The binder covers a greasy, strongly aromatic patch of its target: helical surface rich in phenylalanine, tyrosine and tryptophan, bordered by loops carrying prolines and by a little strand surface, with a few positive charges around the edge. The target is a polyketide cyclase from Amycolatopsis (the sequence may be just one domain of it), and the binder is an 80-residue minibinder. Everything here, structures and binding outcomes alike, is computed; nothing was measured at the bench.

Target sequence: MARKVIDLRSQFAATPAQLYAVLRDGARWPELTPLGSFELHRPGETEPEGVGAVRVFRTPPFASYEQIVELEPNRRFSYTLLRGFPLRDYRVDAVLTPVGGGTELHWHCEFSPKIPGTGWFYRWFFGYFHAKAVAGLGAGATA
Starting binder: KKTLKEIKRLFKKYVKEFEKTLARYLKLAKKHKDDDHDDDDVSFDENGNPYFNDGLFLELFDTFNGAMMYFLEIREYFDQ

The predicted pose of the binder on its target:
């Protein structure tokens, strides 16, 4: 089925380290976005919210299970979706590039729907939600 | 754990709730088109694309996703 793409670029006064720290701190996200709660479902291979970690974000009655799959300190935070939505091969790459004392964030998401004809709806929802997440990331990095 | 009867009931429940939420959206969008309304649940981004206030948006999403998740459970029941 056709892949859906969300691709966002934003500029922040915050440094790459400041933004990366927020990405790595799942407990911050319910205060920055419309998510209800956070739980670290499984710790990472070498550290709690490192590669392999499964983070659960709950908005009752549903929960998303997100696995961190790639980290480059202050440069890249990448995760996949294990369950919570009827989507295939959902992946987000958040890439941080230093620019003029601040940061350019490139937020790239791809997925395909498990149910034919529903891709447009999930693209619409995640487009809105990821824009909120990026705004929340910026706000969290300056606090 | 859940029977097919219960999975179908939950599917129908979420479809019905999605239809109710969608009807609210369409009614509010029609009123918004005709005049300016202070307590509208529908907003538009800079490109003119509609999006809901957080509450209505989450309700529309939750009911649709609920329907889709239980639809998958029905499909899996018959794939055995």
């Amino acid at each position: 089925m056709a892949r859906k793409v969300i691709d966002l670029r934003s500029q922040f006064a915050a440094t790459p380290a400041q933004l990366y720290a927020v990405l790595r701190d799942g407990a911050r996200w319910p205060e920055l976005t419309p998510l209800g709660s956070f739980e670290l479902h499984r710790p990472g291979e070498t550290e709690p919210e490192g590669v392999g970690a499964v983070r659960v974000f709950r908005t009752p009655p549903f929960a998303s299970y997100e696995q961190i799959v790639e980290l480059e300190p202050n440069r890249r935070f990448s995760y996949t979706l294990l369950r919570g939505f009827p989507l295939r091969d959902y992946r987000v790459d958040a890439v941080l590039t230093p620019v003029g004392g601040g940061t350019e964030l490139h937020w790239h998401c791809e997925f395909s729907p498990k149910i034919p004809g529903t891709g447009w709806f999930y693209r619409w929802f995640f487009g809105y939600f990821h824009a909120k997440a990026v705004a929340g990331l910026g706000a969290g990095a300056t606090a | 754990k859940k029977t097919l009867k219960e999975i179908k009931r939950l599917f129908k429940k979420y479809v019905k709730e999605f239809e109710k939420t969608l009807a609210r959206y369409l009614k509010l969008a029609k009123k918004h088109k005709d005049d300016d309304h202070d307590d509208d649940d529908v907003s538009f981004d800079e490109n003119g694309n509609p999006y809901f206030n957080d509450g209505l948006f989450l309700e529309l999403f939750d009911t649709f996703n609920g329907a889709m998740m239980y639809f998958l459970e029905i499909r899996e029941y018959f794939d055995q």

In the starting model, the binder's second helix does most of the work. Its Phe57, Leu60, Phe61 and Phe64 lie against target aromatics between Phe121 and Tyr128, while Asn65, Met68, Met69 and Leu72 face the target loops around Phe85 and Ile115. Binder Asp54 pairs with target Lys132. Each variant below is built on the best design so far, and you can try to guess each result from the mutations alone.

Against the starting design, Asp45Leu plus Asn49His is predicted to leave the binder a better binder. Both positions are in the loop before helix 2, and neither side chain has a steady target contact before or after. Elsewhere, binder Leu58 picks up target Phe129 and binder Tyr14 lets go of target Phe62. The contacts don't really explain the gain. Both mutations are carried forward.

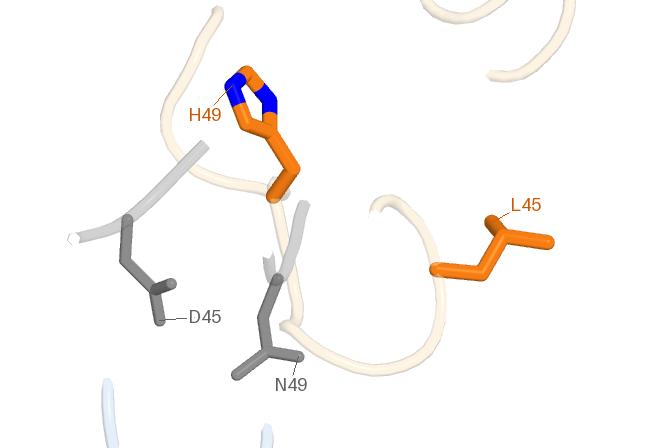
Close-up of Asp45Leu and Asn49His, old side chains gray and new ones orange, with the old binder laid onto the new pose and no target residue (these would be blue) close enough to be drawn. Throughout, dashed lines are the polar contacts of just the one model drawn; the text follows the consensus of the predictions, so the two can differ.

Scored next: Phe57Tyr, Asn65Ala and Phe71Trp, all in helix 2. Predicted verdict: a large loss. In the best design so far, Phe57 touches target Trp124, Phe125 and Tyr128, Phe71 touches Ile115, and Asn65 hydrogen-bonds to Tyr122 and to the backbone of Gly84. With the three mutations the model finds no placement it trusts. Alanine's side chain can't hydrogen-bond, which probably hurts at 65, but the three changes can't be separated.

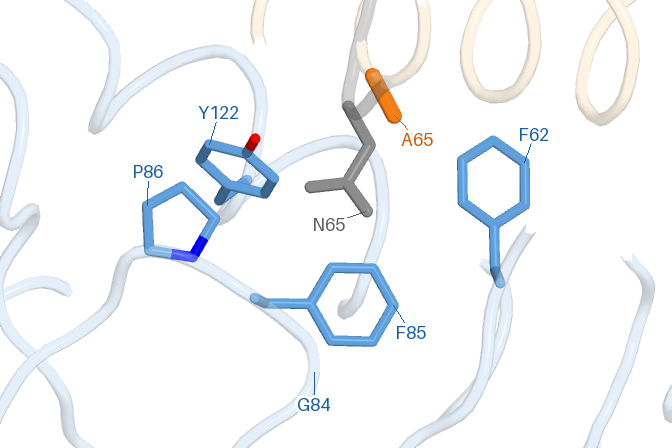
Close-up of Asn65Ala, with target residues Phe62, Gly84, Phe85, Pro86 and Tyr122.

Against the target, Leu60Met with Phe61Tyr makes for a much worse binder, by prediction. Met60 keeps Leu60's contact with target Trp124. Tyr61 holds on to target Phe85 and Phe125 but gives up Phe121 and Tyr122, touching Thr59 instead. Binder Phe52, Phe57 and Leu58 gain contacts of their own, so this isn't a simple shortage of touching. My guess is that tyrosine's added hydroxyl suits this greasy spot poorly.

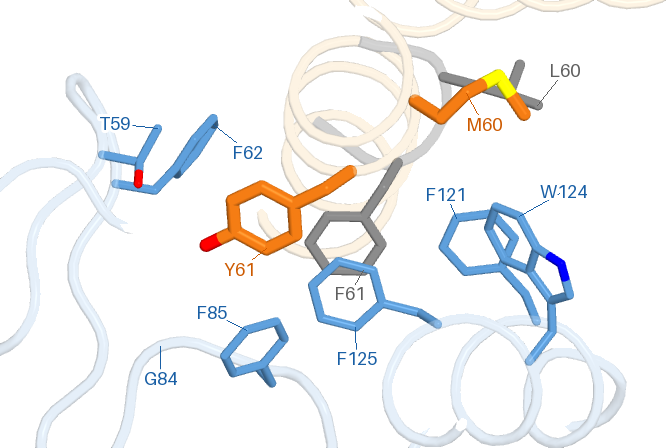
Close-up of Phe61Tyr and Leu60Met, with target residues Thr59, Phe62, Gly84, Phe85, Phe121, Trp124 and Phe125.

In summary, for Phe61Ala with Phe64Ser and predicted binding to the target, the direction is steeply downward. Before the change, Phe61 lies against target Phe85, Phe121, Tyr122 and Phe125, and its helix 2 neighbor Phe64 against Thr118, Phe121 and Tyr122. Afterwards there is no reliable pose to read. Swapping two large aromatic side chains for two small ones, one of them polar, likely strips away too much greasy surface.

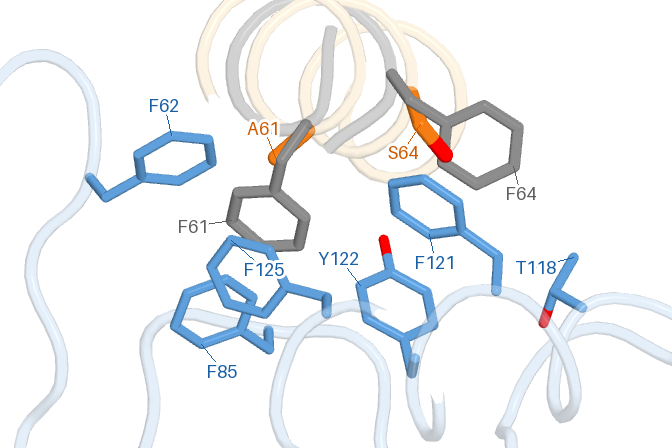
Close-up of Phe61Ala and Phe64Ser, with target residues Phe62, Phe85, Thr118, Phe121, Tyr122 and Phe125.

The variant Asp54Glu plus Leu60Phe behaves as a compromised binder in the predictions, plainly worse though not a collapse. Glu54 keeps everything Asp54 had on the target: the hydrogen bond to Tyr128, the contact with its side chain and the salt bridge with Lys132. Phe60, however, loses Trp124 and only grazes Phe121, and binder Tyr25 also comes off Trp124. The weaker hold on that tryptophan is the likelier culprit, even though binder Asn47 and Phe52 now reach Tyr128.

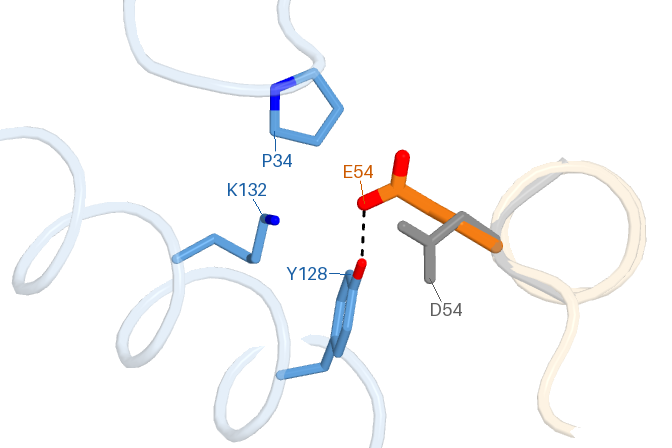
Close-up of Asp54Glu, with target residues Pro34, Tyr128 and Lys132.

According to the structural model, Pro50Ile, Asp54Ala and Phe61Trp together decrease binding to the target, again plainly rather than drastically. Ile50, in the loop, still touches target Trp124 as Pro50 did. Trp61 keeps Phe85, Tyr122 and Phe125 but loses Phe121. Ala54 drops both the hydrogen bond to Tyr128 and the salt bridge with Lys132, leaving only a faint contact with Tyr128. Losing the one charge that answers that lysine probably costs something, though the other two changes may share the blame.

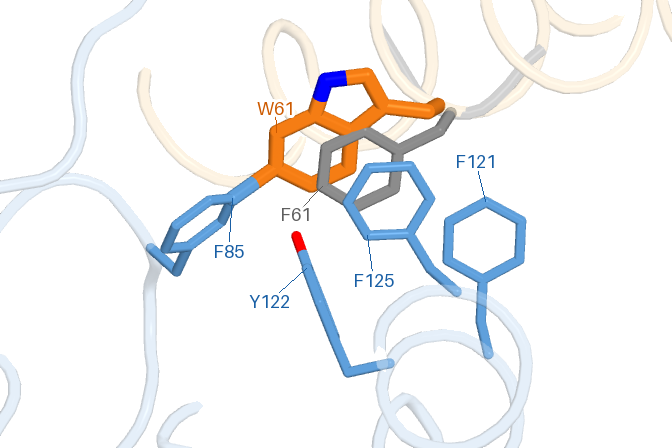
Close-up of Phe61Trp, with target residues Phe85, Phe121, Tyr122 and Phe125.

Against the best design so far, Leu60Phe, Asp62Asn and Asn65Gln are predicted to leave the binder a far poorer binder. All three sit in helix 2, where Leu60 touches target Trp124, Asp62 touches Phe62, and Asn65 holds Tyr122 and the Gly84 backbone by hydrogen bonds. The variant has no dependable pose, so the new contacts are unknown. Glutamine stays polar but is longer than asparagine, and that extra length may not fit at 65.

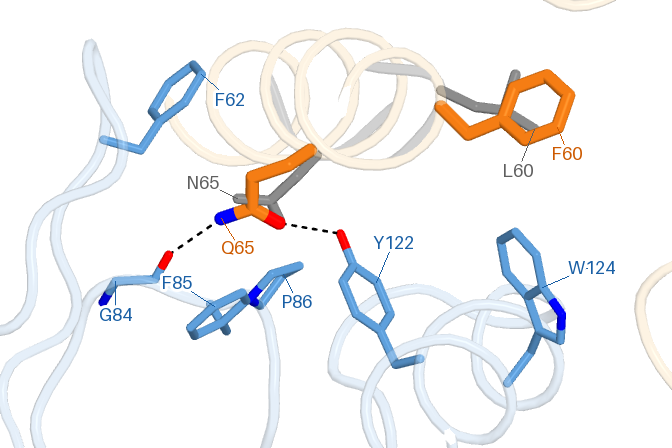
Close-up of Asn65Gln and Leu60Phe, with target residues Phe62, Gly84, Phe85, Pro86, Tyr122 and Trp124.

Scored next: Tyr14Val in helix 1 and Met69Ile in helix 2. Predicted verdict: another large loss. Tyr14 has only a faint contact with target Pro61 beforehand, whereas Met69 lies against Gly84, Phe85 and Pro86. The model can't place the variant with any confidence. Isoleucine is greasy like methionine but shorter, so it may not reach that loop as well; the pairing leaves this unproven.

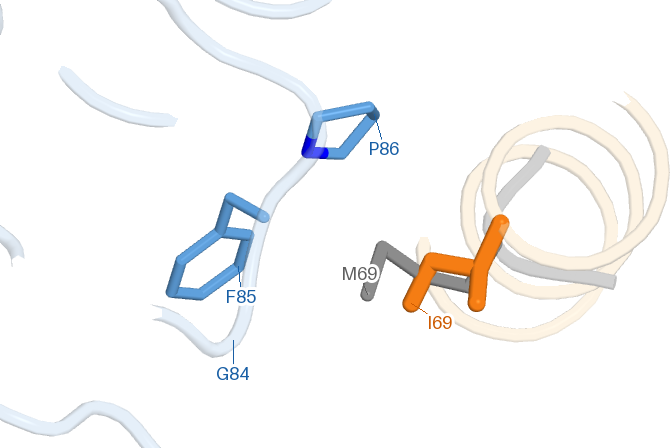
Close-up of Met69Ile, with target residues Gly84, Phe85 and Pro86.

Against the target, Phe61Leu with Asn65Val makes for a far worse binder, by prediction. Phe61 starts out among target Phe85, Phe121, Tyr122 and Phe125, with Asn65 beside it bonded to Tyr122 and the Gly84 backbone. No trustworthy pose comes back. Valine's side chain can't make either hydrogen bond, and leucine takes away an aromatic ring, so either change could plausibly hurt.

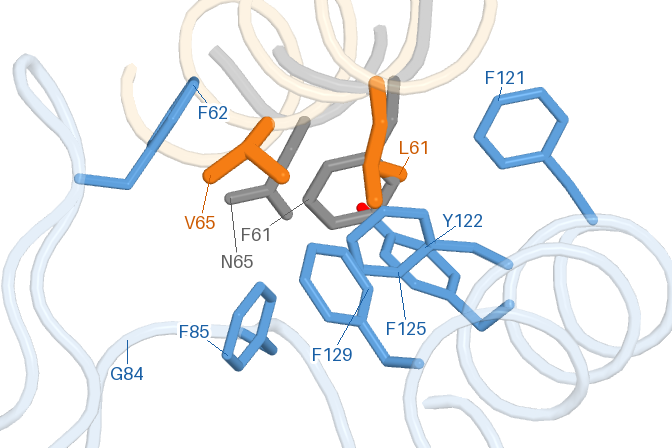
Close-up of Phe61Leu and Asn65Val, the variant laid onto the earlier design's pose, with target residues Phe62, Gly84, Phe85, Phe121, Tyr122, Phe125 and Phe129.

In summary, for Gly48Phe with Phe64Trp and predicted binding to the target, the direction is steeply downward. Trp64 touches the same three target residues as Phe64 did: Thr118, Phe121 and Tyr122. In the loop, though, Gly48's backbone hydrogen bond to target Trp124 disappears, and Phe48 finds no steady contact to replace it. That lost bond, or tryptophan's extra bulk, may be the reason. Binder Leu58 gains Pro34, evidently without rescuing the design.

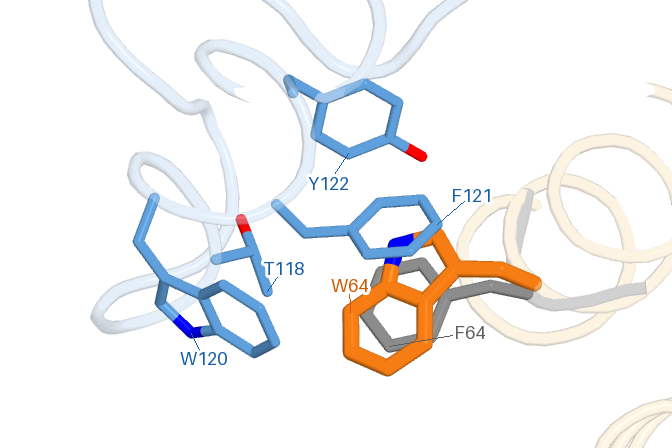
Close-up of Phe64Trp, with target residues Thr118, Trp120, Phe121 and Tyr122.

The variant Phe57Ile plus Asn65Thr behaves as an improved binder in the predictions, and both mutations are carried forward. Ile57 touches the same target residues as Phe57: Trp124, Phe125 and Tyr128. Thr65 gives up the bond to the Gly84 backbone and the contact with Phe85, but keeps the hydrogen bond to Tyr122 and now touches Phe62. Threonine is both compact and polar, which may be why it is accepted here. Binder Phe18, Tyr51 and Leu58 also gain target contacts, on Phe121, Trp124 and Phe125 respectively.

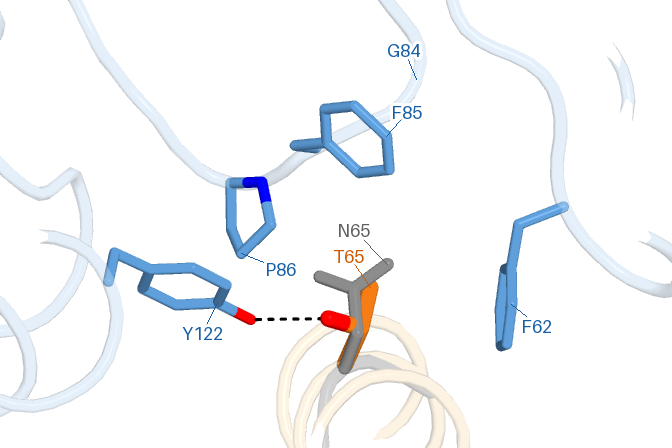
Close-up of Asn65Thr, with target residues Phe62, Gly84, Phe85, Pro86 and Tyr122.

According to the structural model, Asn47Glu with Asp54Tyr sharply decreases binding to the target. Asn47, in the loop, has only a slight contact with target Trp124. Asp54 matters more on paper, with its hydrogen bond to Tyr128 and salt bridge to Lys132. The variant has no pose worth trusting. Tyrosine carries no negative charge to pair with the lysine, which is a likely part of the problem.

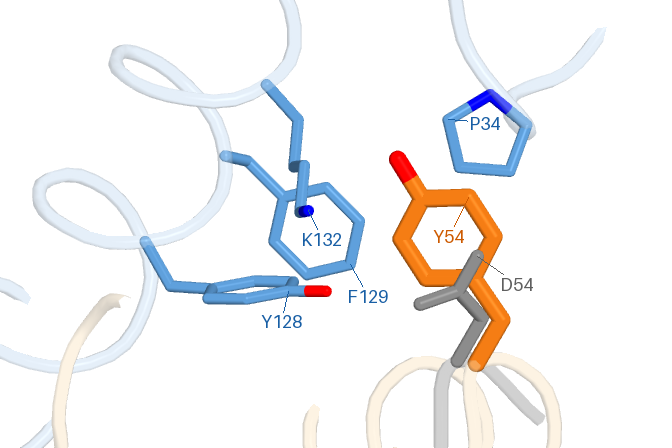
Close-up of Asp54Tyr, with target residues Pro34, Tyr128, Phe129 and Lys132.

Against the best design so far, Glu46Tyr and Phe61Leu are predicted to leave the binder a far poorer binder. Leu61 still touches target Phe85, Tyr122 and Phe125, just as Phe61 did. Tyr46, in the loop, merely brushes Gly127, Tyr128 and Lys132, and binder Tyr51 loses its hydrogen bond to the Tyr128 backbone. These modest shifts don't account for so large a drop.

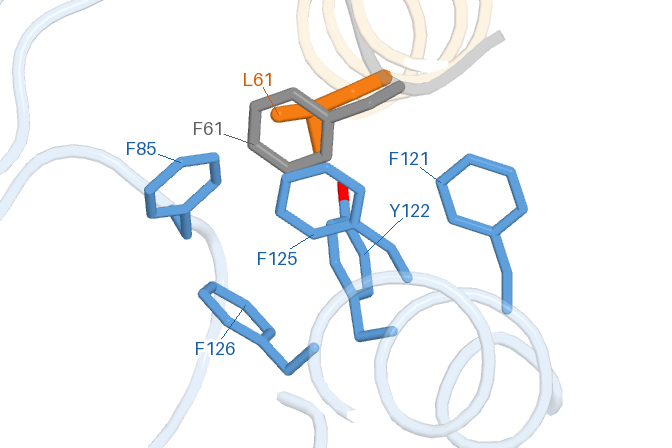
Close-up of Phe61Leu, with target residues Phe85, Phe121, Tyr122, Phe125 and Phe126.

Scored next: Leu58Met, Asp62Asn and Gly66Leu, all in helix 2. Predicted verdict: a gain, and all three are carried forward. Met58 keeps target Phe125 but drops Pro34, and Asn62 stays against Phe62. Gly66 hardly met the target, while Leu66 lies against Pro61 and Phe62. That added greasy contact is a reasonable explanation, though not an isolated one. Binder Phe61 also reaches Phe62, and Thr65 reaches Pro86.

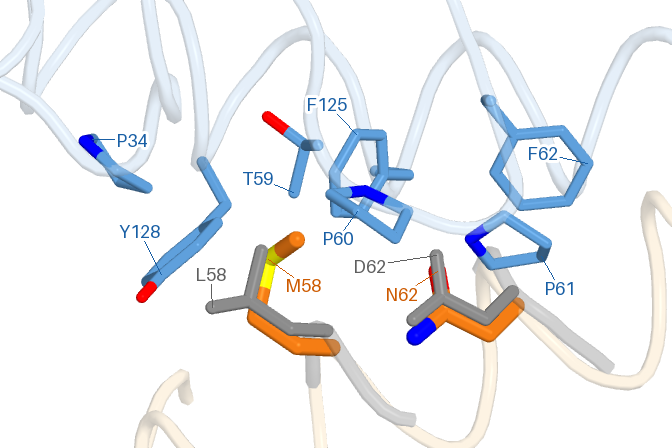
Close-up of Leu58Met and Asp62Asn, with target residues Pro34, Thr59, Pro60, Pro61, Phe62, Phe125 and Tyr128.

Against the target, Met68Ala with Phe78Leu makes for an essentially unchanged binder, by prediction, so the best design so far stays as it is. Met68 touches target Ile115 and Thr118; Ala68 keeps only faint contacts with Pro86, Ile115 and Tyr122. Position 78 has no steady contact either way. Binder Tyr25 and Tyr51 also lose their hold on Trp124, so the contacts alone would have suggested a loss.

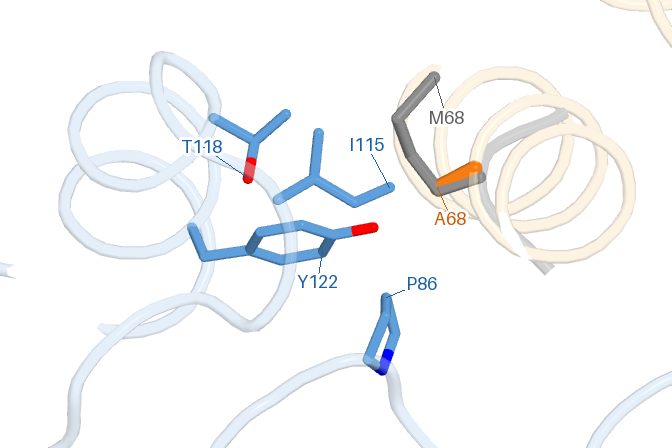
Close-up of Met68Ala, with target residues Pro86, Ile115, Thr118 and Tyr122.

In summary, for Phe61Tyr with Phe64Gly and predicted binding to the target, the direction is steeply downward. Phe61 now touches target Phe62, Phe85, Tyr122, Phe125 and Phe126, and Phe64 still covers Thr118, Phe121 and Tyr122. The variant yields no confident placement. Glycine has no side chain to cover that second group, which probably hurts, but Tyr61 can't be cleared.

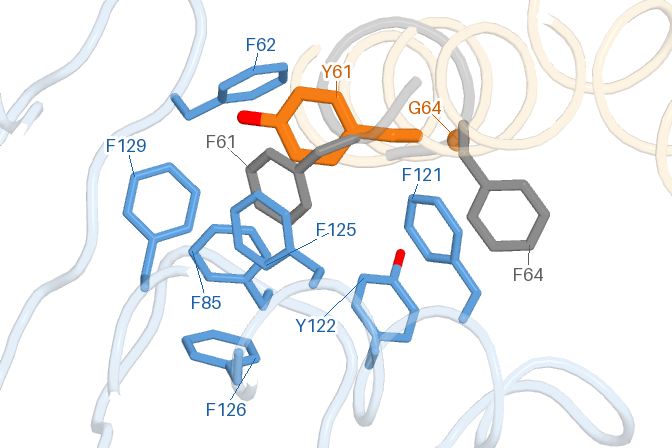
Close-up of Phe61Tyr and Phe64Gly, with target residues Phe62, Phe85, Phe121, Tyr122, Phe125, Phe126 and Phe129.

That leaves the Leu58Met, Asp62Asn, Gly66Leu variant as the overall best, on top of Asp45Leu, Asn49His, Phe57Ile and Asn65Thr. It is predicted to bind far better than the starting design.

Final binder: KKTLKEIKRLFKKYVKEFEKTLARYLKLAKKHKDDDHDDDDVSFLENGHPYFNDGLIMELFNTFTLAMMYFLEIREYFDQ

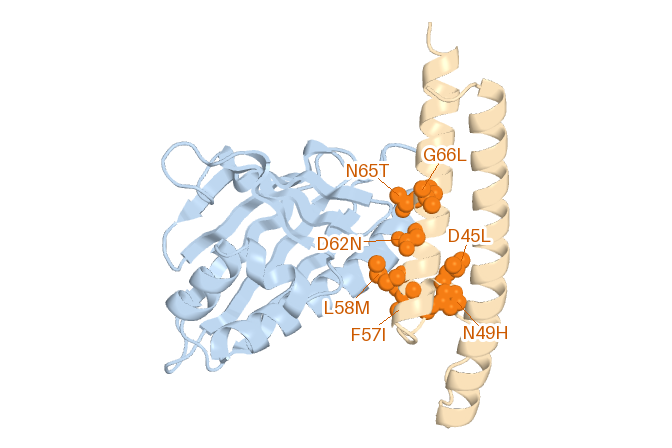
The whole final complex, target in pale blue and binder in pale orange, with the side chains that differ from the start shown as orange spheres.

So what does this target want from a binder? The predictions favor a greasy helix 2 laid against the aromatic patch. Keep phenylalanine at 61 and 64: every replacement tried at either position scored worse, whether smaller, larger or more polar, though always alongside another mutation. Leucine at 60 looks best left alone too, with the same caveat. Position 57 is more flexible, since isoleucine came through in an improved variant, and leucine at 66 adds useful greasy contact with target Pro61 and Phe62.

At 65, the predictions favor a compact side chain that can still hydrogen-bond to target Tyr122. Threonine came through in a winning pair, while alanine, valine and glutamine all appeared in failures. At 54, keep aspartate facing Lys132; alanine and tyrosine lose the charge, and even glutamate arrived in a weaker variant. Methionine at 69 seems worth keeping against the Pro86 loop, whereas 68 looks tolerant. I'd also leave Gly48 alone, as its backbone bond to Trp124 vanished in a failed variant. Above all, avoid trimming or adding polarity to the central phenylalanines, and don't judge by contact alone: several variants kept most of their contacts and were still predicted to bind worse.